# Redesigning a minibinder for a cyclophilin-like fold protein

The target was a cyclophilin-like fold protein from Pseudomonadota.

Target sequence: MSVRIGTKTFRIDLYDNPTARDLLAKLPLALKANDYPGYDEKVVRLKAPLSMEGAPRGDEPLIPEVGDCEPGNWIAFYYGPIGYWPGKVPLGKIHASIEELLALPDDATVVIEAAK

Starting minibinder: MRLRELLRKIGYYFRGSEDPEFRRAAREIVREARRSKRRRTEEEIVSELRELIEGVDDPEEKASLEKRLRYLFQ

Co-folded model of the target and the binder:
Amino acid sequence: MSVRIGTKTFRIDLYDNPTARDLLAKLPLALKANDYPGYDEKVVRLKAPLSMEGAPRGDEPLIPEVGDCEPGNWIAFYYGPIGYWPGKVPLGKIHASIEELLALPDDATVVIEAAK
Amino acid sequence: MRLRELLRKIGYYFRGSEDPEFRRAAREIVREARRSKRRRTEEEIVSELRELIEGVDDPEEKASLEKRLRYLFQ
């Protein structure tokens, strides 16, 4: 899977879980990424929730990582400590440095596509 | 304590609302609850939050906030 945020493109290696497969099945997506105040993450709001089939009760995101947050109906790109939260599901590893993710602008255009 | 965990969840789940007035008001609920309101209950805090959500004009944002409200007790 690949994501373009603003002018930068990153590869994402999706994990093998039902939530990540549901995301893949809904591609391509063209949305917006926004800073989440007070936390080192950028969130992309979805129109409908991803599948929670077999999902853990919650998750503590890795850094850097891509994850689902079912309560807010978004996926997020994590570039700093977030902590454990119910309703989170890990989606995949993003091939970007923490510095690259931090430098991305607020309200950036996001295009998510299946990789070849 | 359940109150401390409730306030932590409010502080995270509602911080990303697209409604800036709601964000500010929800943050203020957390601040007031932490300022020694010894008689404040979880039910009172949730009731105030529910009233704020009812005041959100955008129906999609309101529905999203109502879903997050249910997660406070999960």

All structures and binding effects described here were predicted by computer, and none was measured.

## Candidate 1

Replacing K with Y at position 9, Y with I at position 12 and Y with Q at position 71 gave a binder that ranked lower than the start. It could not be placed reliably on the target. Previously, binder Y12 had nestled among target Y36, Y39 and W85 and hydrogen-bonded to E41 and K88, while binder Y71 lay against target E70, P71 and G87. Losing those rings probably mattered more than losing the binder's peripheral K9. The starting design remained the incumbent, the best so far.

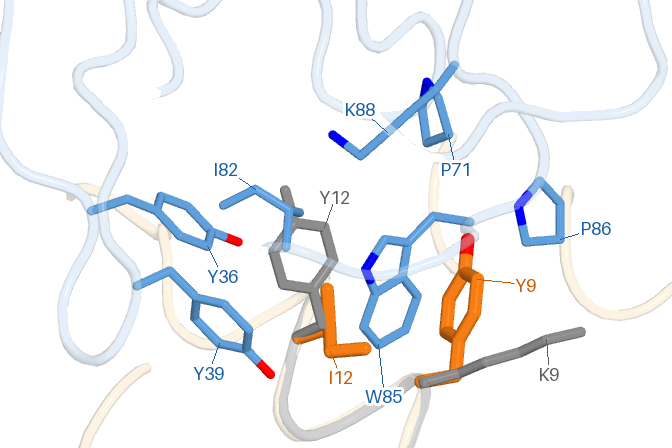
Y to I at position 12 and K to Y at position 9, overlaid on the earlier pose, with old side chains gray, new ones orange, and target residues including Y36, Y39 and W85 blue. The close-ups each come from a single predicted structure, whose polar contacts are dashed; the discussion ignores those that don't recur across predictions.

## Candidate 2

G to R at position 11 and R to G at position 15 were together expected to help, and this candidate became the incumbent. Binder R15 gave up its contacts with target Y36, P37 and Y39, and the new R11 only grazed that loop. Elsewhere, binder K9 reached target P86, binder R23 reached target P37, and binder R68 hydrogen-bonded to the backbone of target P71. With binder G16 also losing its hydrogen bonds, the contacts offered no simple explanation.

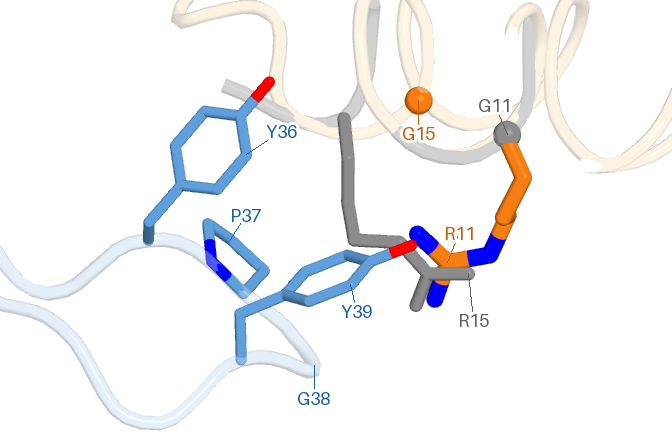
R to G at position 15 and G to R at position 11, beside target Y36, P37, G38 and Y39.

## Candidate 3

With R to L at position 11 and E to Q at position 54, the design was less likely to bind, by the model. Binder L11 merely brushed target Y36, and position 54, in the third helix, had no lasting contact in either form. Binder R23 let go of target P37 while binder Y12 gained target W74, leaving the cause unclear.

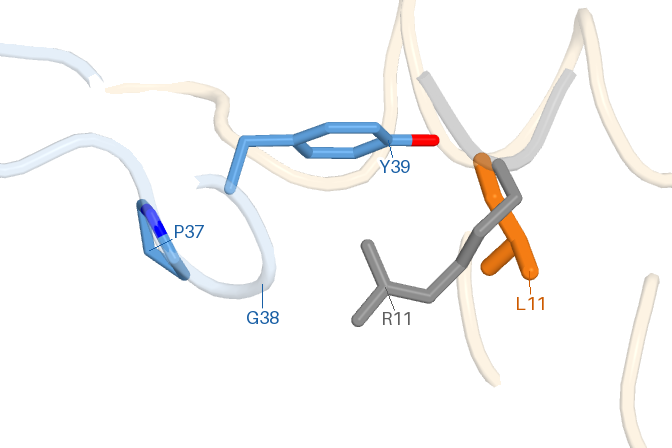
R to L at position 11, near target P37, G38 and Y39.

## Candidate 4

R to L at position 8 plus Q to L at position 74 was inferior by the score. In the first helix, binder R8 had rested on target W85 and hydrogen-bonded to the backbone of Y84. Leucine's side chain could not make that bond and hardly reached the ring. Binder position 74 touched target P86 either way, so arginine's removal seemed the likelier cause, although binder K67 also loosened its hold on target E70.

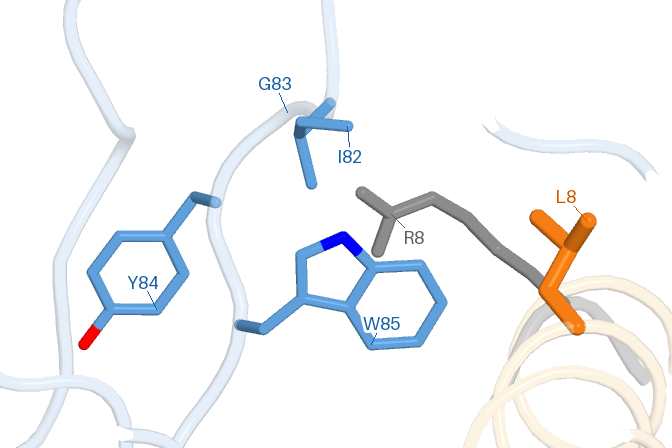
R to L at position 8, with target Y84 and W85.

## Candidate 5

The combination of K to R at position 9, R to W at position 11 and E to N at position 18 ranked about level with the incumbent and was not kept. Binder R9 still met target P86, and binder W11 settled against target Y39. At binder position 18, a salt bridge to target R45 became a hydrogen bond from a neutral side chain. Better packing may have offset the lost charge pair.

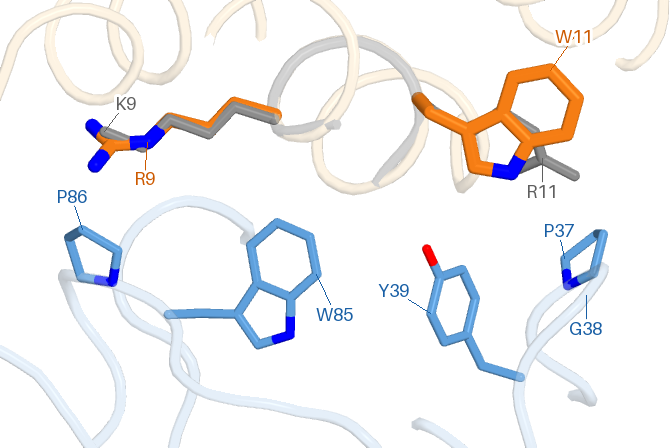
K to R at position 9 and R to W at position 11, near target Y39, W85 and P86.

## Candidate 6

After R to F at position 8 and Y to W at position 71, the design was expected to be a much weaker binder. No dependable bound structure emerged. Phenylalanine could not reproduce arginine's hydrogen bond to target Y84, and tryptophan may have been too bulky for tyrosine's place against target P71, P86 and G87.

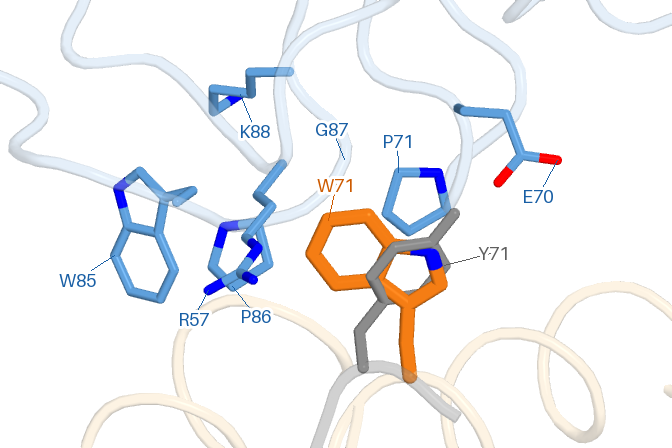
Y to W at position 71, overlaid on the earlier pose among target E70, P71, P86 and G87.

## Candidate 7

Pairing R to D at position 8 with R to Y at position 11 was expected to hurt. The short, acidic D8 of the binder lost the bond to target Y84 and only skimmed Y39 and W85. Binder Y11 gained a hydrogen bond to target Y36 through its backbone, but binder E18 lost its salt bridge to target R45. As in candidate 4, the result suggested that arginine's reach and hydrogen bonding suited position 8.

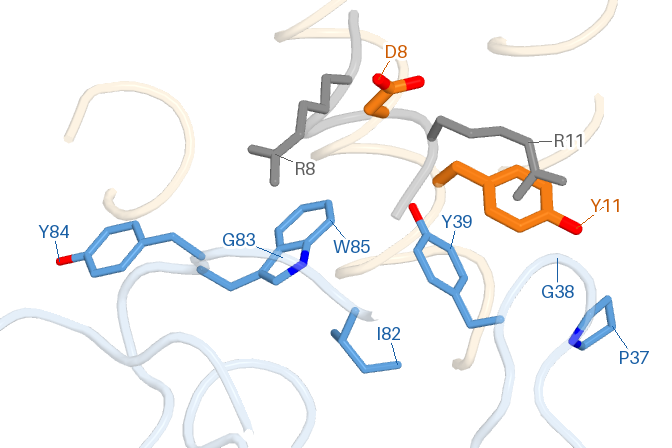
R to D at position 8 and R to Y at position 11, with target Y39, Y84 and W85.

## Candidate 8

K to R at position 9 returned alongside E to R at position 21, and the pair ranked higher, giving a new incumbent. Binder R9 spread across target W85 as well as P86, despite approaching the positively charged target R57. Binder Y12 also reached target W74, and binder Y71 leaned on target E70. Position 21, in the second helix, stayed off the interface, but its charge reversal could have acted indirectly, so neither replacement earned sole credit.

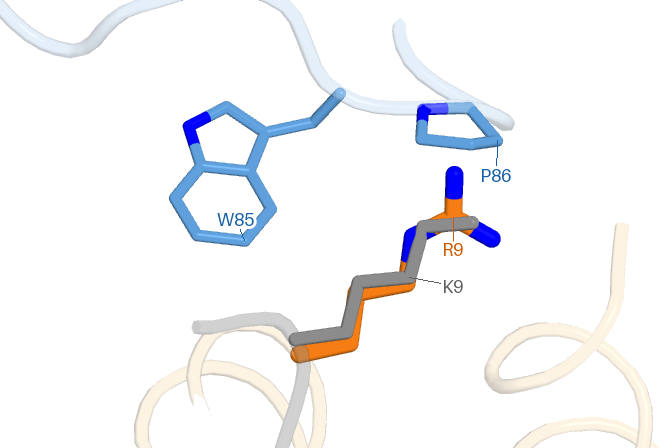
K to R at position 9, beside target W85 and P86.

## Candidate 9

Y to I at position 12 and G to K at position 15 made binding far less likely, by the model, and left the binder's placement uncertain. Binder Y12 had sat among target Y36, Y39, W74 and W85, hydrogen-bonding to E41 and K88. Isoleucine offered neither an aromatic ring nor a hydroxyl. That loss, shared with candidate 1, was a plausible cause, though lysine might also have crowded target Y36.

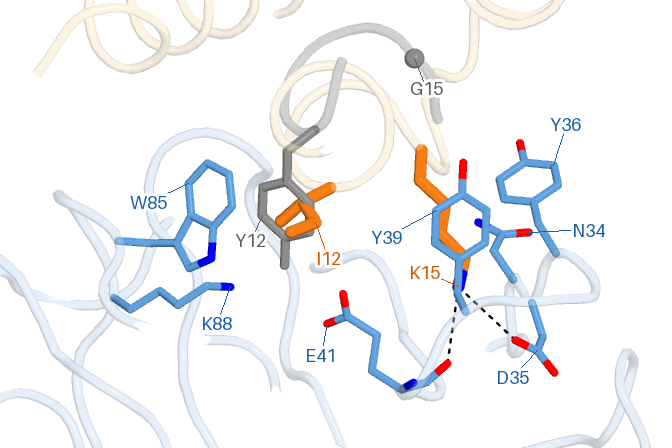
Y to I at position 12 and G to K at position 15, among target Y36, Y39, E41, W85 and K88.

## Candidate 10

This candidate combined G to F at position 16, S to L at position 64 and R to A at position 68. It was superior by the score, and all three were carried forward. In the loop after the first helix, binder G16 had offered only backbone hydrogen bonds to target Y36 and R45. Phenylalanine kept them and laid its ring against target N34, Y36, V43 and W74.

In the fourth helix, binder L64 reached target G72 and N73, where serine had made no lasting contact. Binder A68 still touched target P71, though without arginine's hydrogen bond. The backbones of binder R11 and G15 also bonded to target Y36. Added nonpolar packing probably helped, but the contributions could not be separated.

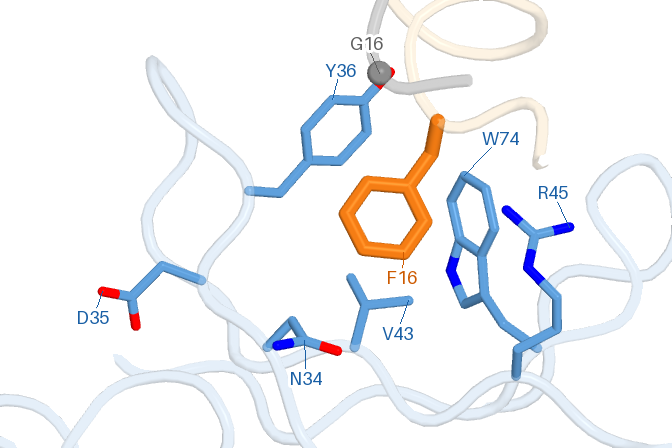
G to F at position 16, with target N34, Y36, V43 and W74.

## Candidate 11

With L to R at position 3 and F to L at position 16, the design was expected to be a stronger binder and took over as incumbent. Binder L16 retained packing against target Y36, V43 and W74 and the backbone bond to R45, while giving up target N34 and the bond to Y36. Leucine may have fitted this hydrophobic patch more comfortably. Binder position 3 never engaged the target, but an indirect benefit from arginine remained possible.

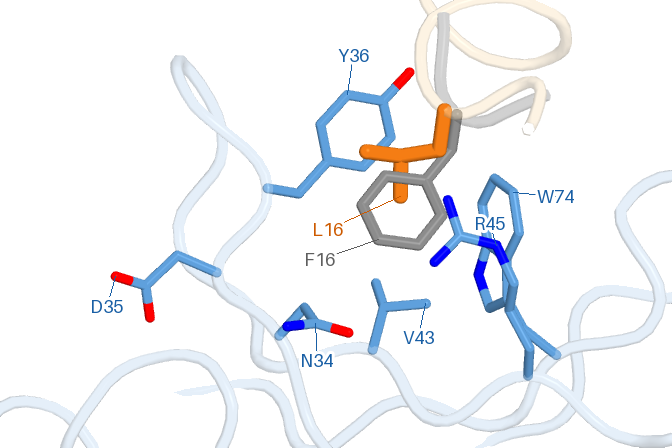
F to L at position 16, beside target Y36, V43, R45 and W74.

## Candidate 12

L to Y at position 16, together with A to S at position 68, ranked lower. Both added hydrogen bonds: binder Y16 to target N34, and binder S68 to the backbone of target G72. However, binder R11 lost its packing against target Y39, and binder K67 its bond to the backbone of target E70. Polar groups must shed water to enter an interface, and the new bonds may not have repaid these costs.

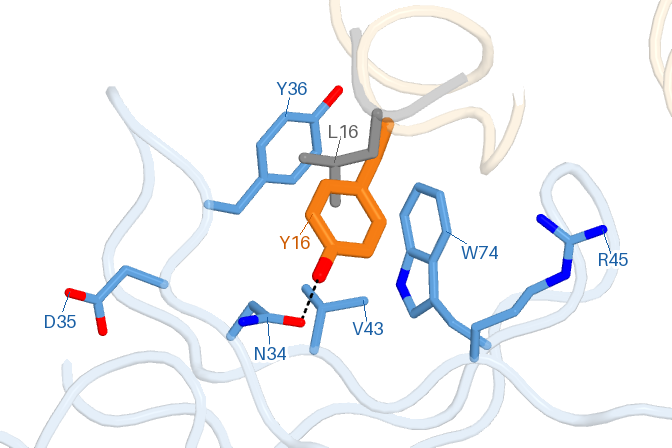
L to Y at position 16, near target N34, Y36, V43 and W74.

## Candidate 13

The replacements E to D at position 18 and K to Y at position 67 were expected to hurt badly, and yielded no convincing complex. Binder K67 had formed a salt bridge with target E70 and hydrogen bonds to that residue's backbone and to target N73. Uncharged tyrosine was unlikely to sustain this network. Shortening binder E18 may also have strained its salt bridge with target R45.

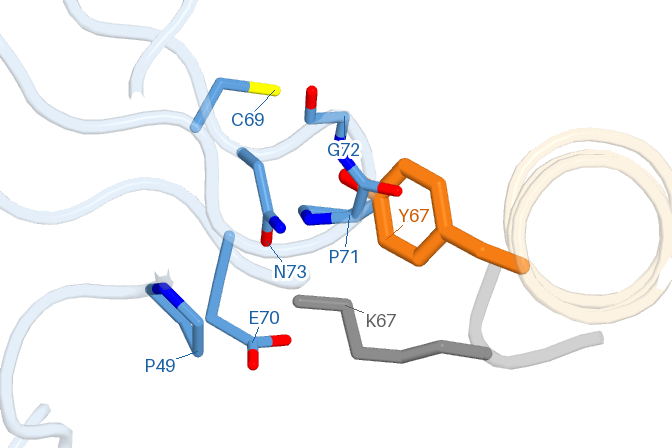
K to Y at position 67, overlaid on the earlier pose beside target E70, P71 and N73.

## Candidate 14

A candidate carrying R to P at position 8 and L to F at position 64 was far inferior by the score. Binder P8 lost the bond to target Y84 and most of the contact with W85. Lacking a backbone amide hydrogen, proline may also have disturbed the first helix. Binder F64, although larger than leucine, kept only target N73 and lost G72.

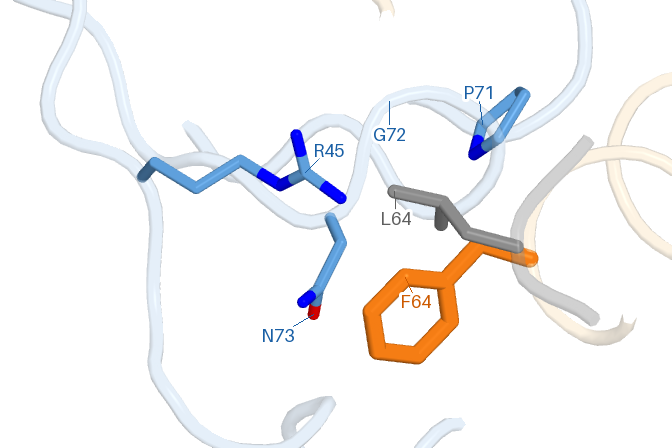
L to F at position 64, with target R45, G72 and N73.

## Candidate 15

R to Q at position 11 and A to I at position 68 sent the design much lower in the ranking. Binder R11 had both lain against and hydrogen-bonded to target Y39, whereas glutamine kept only the backbone bond to target Y36. Binder I68 touched target P71 just as alanine had. Either the lost contact or crowding by the branched isoleucine could have been responsible.

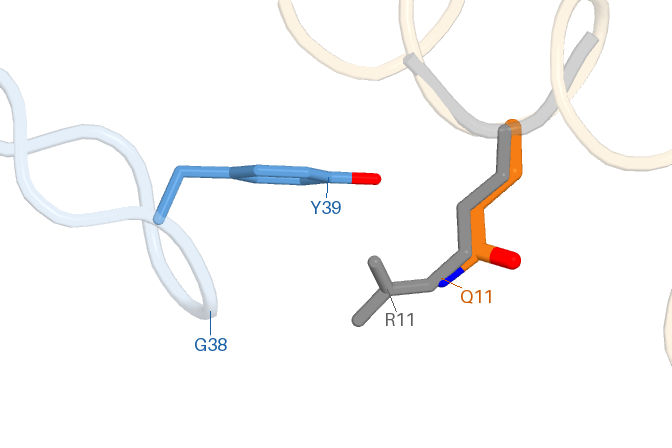
R to Q at position 11, beside target G38 and Y39.

## Candidate 16

Changing L to A at position 7 and L to P at position 16 produced what was expected to be a far weaker binder, with no trustworthy docked structure. Proline removed the leucine that had covered target Y36, V43 and W74, and its rigidity may have distorted the loop's backbone bond to target R45. Binder L7 had not engaged the target but might have supported the binder's own fold.

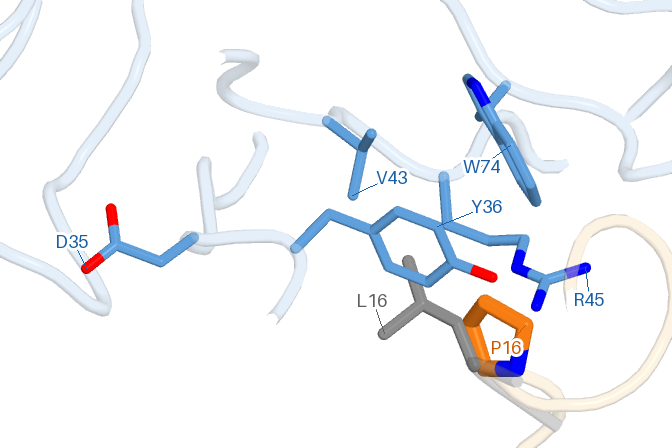
L to P at position 16, near target Y36, V43, R45 and W74.

## Candidate 17

With R to Y at position 11 and Y to A at position 71, binding was much less likely, by the model. Binder Y11 looked well accommodated, lying against target Y36 and Y39 and hydrogen-bonding to the backbone of P37. Binder A71, however, lost target E70, P86 and G87, retaining only P71. The missing ring at position 71 was therefore the likelier explanation.

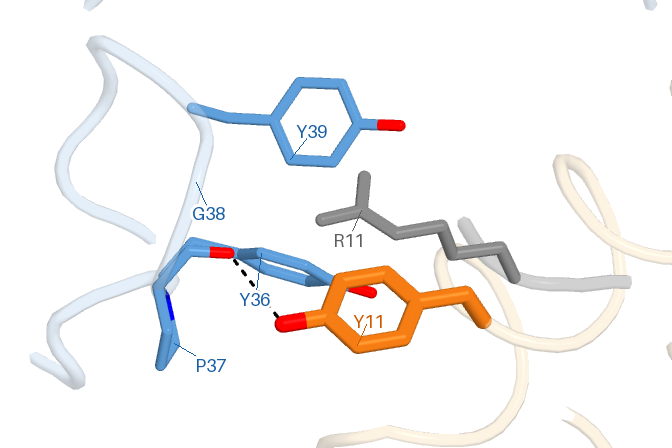
R to Y at position 11, with target Y36, P37 and Y39.

## Candidate 18

L to V at position 16, combined with K to Y at position 67, ranked far below the incumbent. The binding arrangement was too uncertain to read. Valine may have been too short to span target Y36, V43 and W74, but the replacement shared with candidate 13 pointed toward the loss of binder K67 and its salt bridge to target E70.

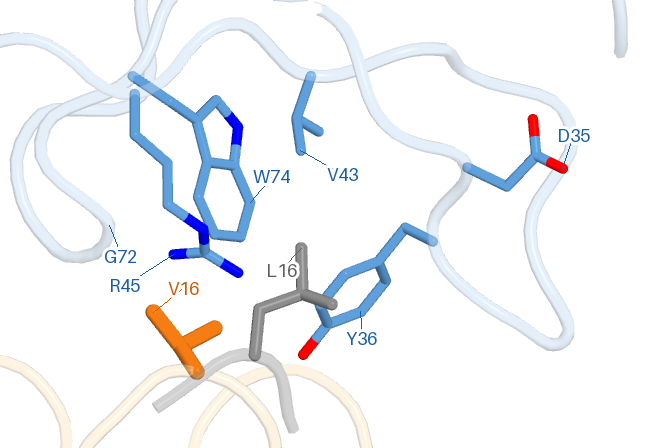
L to V at position 16, beside target Y36, V43 and W74.

## Candidate 19

Together, R to S at position 2, L to Y at position 16 and A to V at position 26 were expected to hurt. Only position 16 engaged the target, and tyrosine again hydrogen-bonded to target N34. Meanwhile, binder R11 lost its bond to target Y39, and binder E18 and Q74 lost packing against target R45 and P86, respectively. As in candidate 12, tyrosine may have made its contacts at the expense of others.

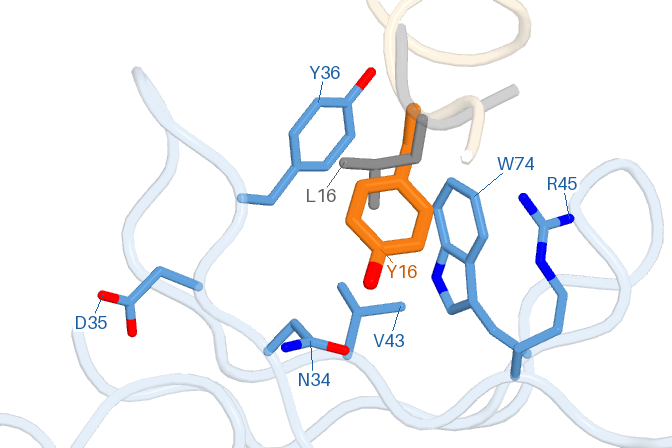
L to Y at position 16, among target N34, Y36, V43, R45 and W74.

## What this target wants from a binder

Candidate 11 was the overall best, ranking far above the start with a confidently predicted interface. It accumulated the replacements of candidates 2, 8, 10 and 11, leaving R3, R9, R11, G15, L16, R21, L64 and A68 as the binder's new residues.

Final sequence: MRRRELLRRIRYYFGLSEDPRFRRAAREIVREARRSKRRRTEEEIVSELRELIEGVDDPEEKALLEKALRYLFQ

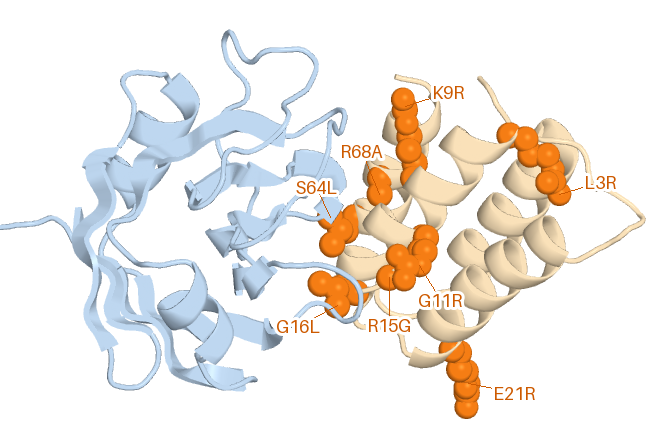
The whole final complex, with the target pale blue, the binder pale orange and side chains that differ from the start as orange spheres.

The predictions favored tyrosine at binder position 12, pairing a ring for the target's aromatic cluster with a hydroxyl for its E41 and K88, and tyrosine at binder position 71 against target P71 and P86. Binder Y13 also met target P71, W85 and P86, but was never varied. Leucine was preferred at binder position 16, over target Y36, V43 and W74. The best design also placed leucine at position 64 and a small alanine at 68.

Around these, the predictions favored long, charged side chains: binder R8 for target Y84 and W85, binder R11 for target Y39, binder E18 for target R45, and binder K67 for target E70.

Every candidate that replaced binder R8, Y12, K67 or Y71 ranked lower, as did those introducing proline or exchanging L16 for tyrosine or valine. Because replacements always came in groups, these preferences remained inferences. Overall, the predictions favored adding well-fitted nonpolar contact while preserving the existing aromatic and charged anchors.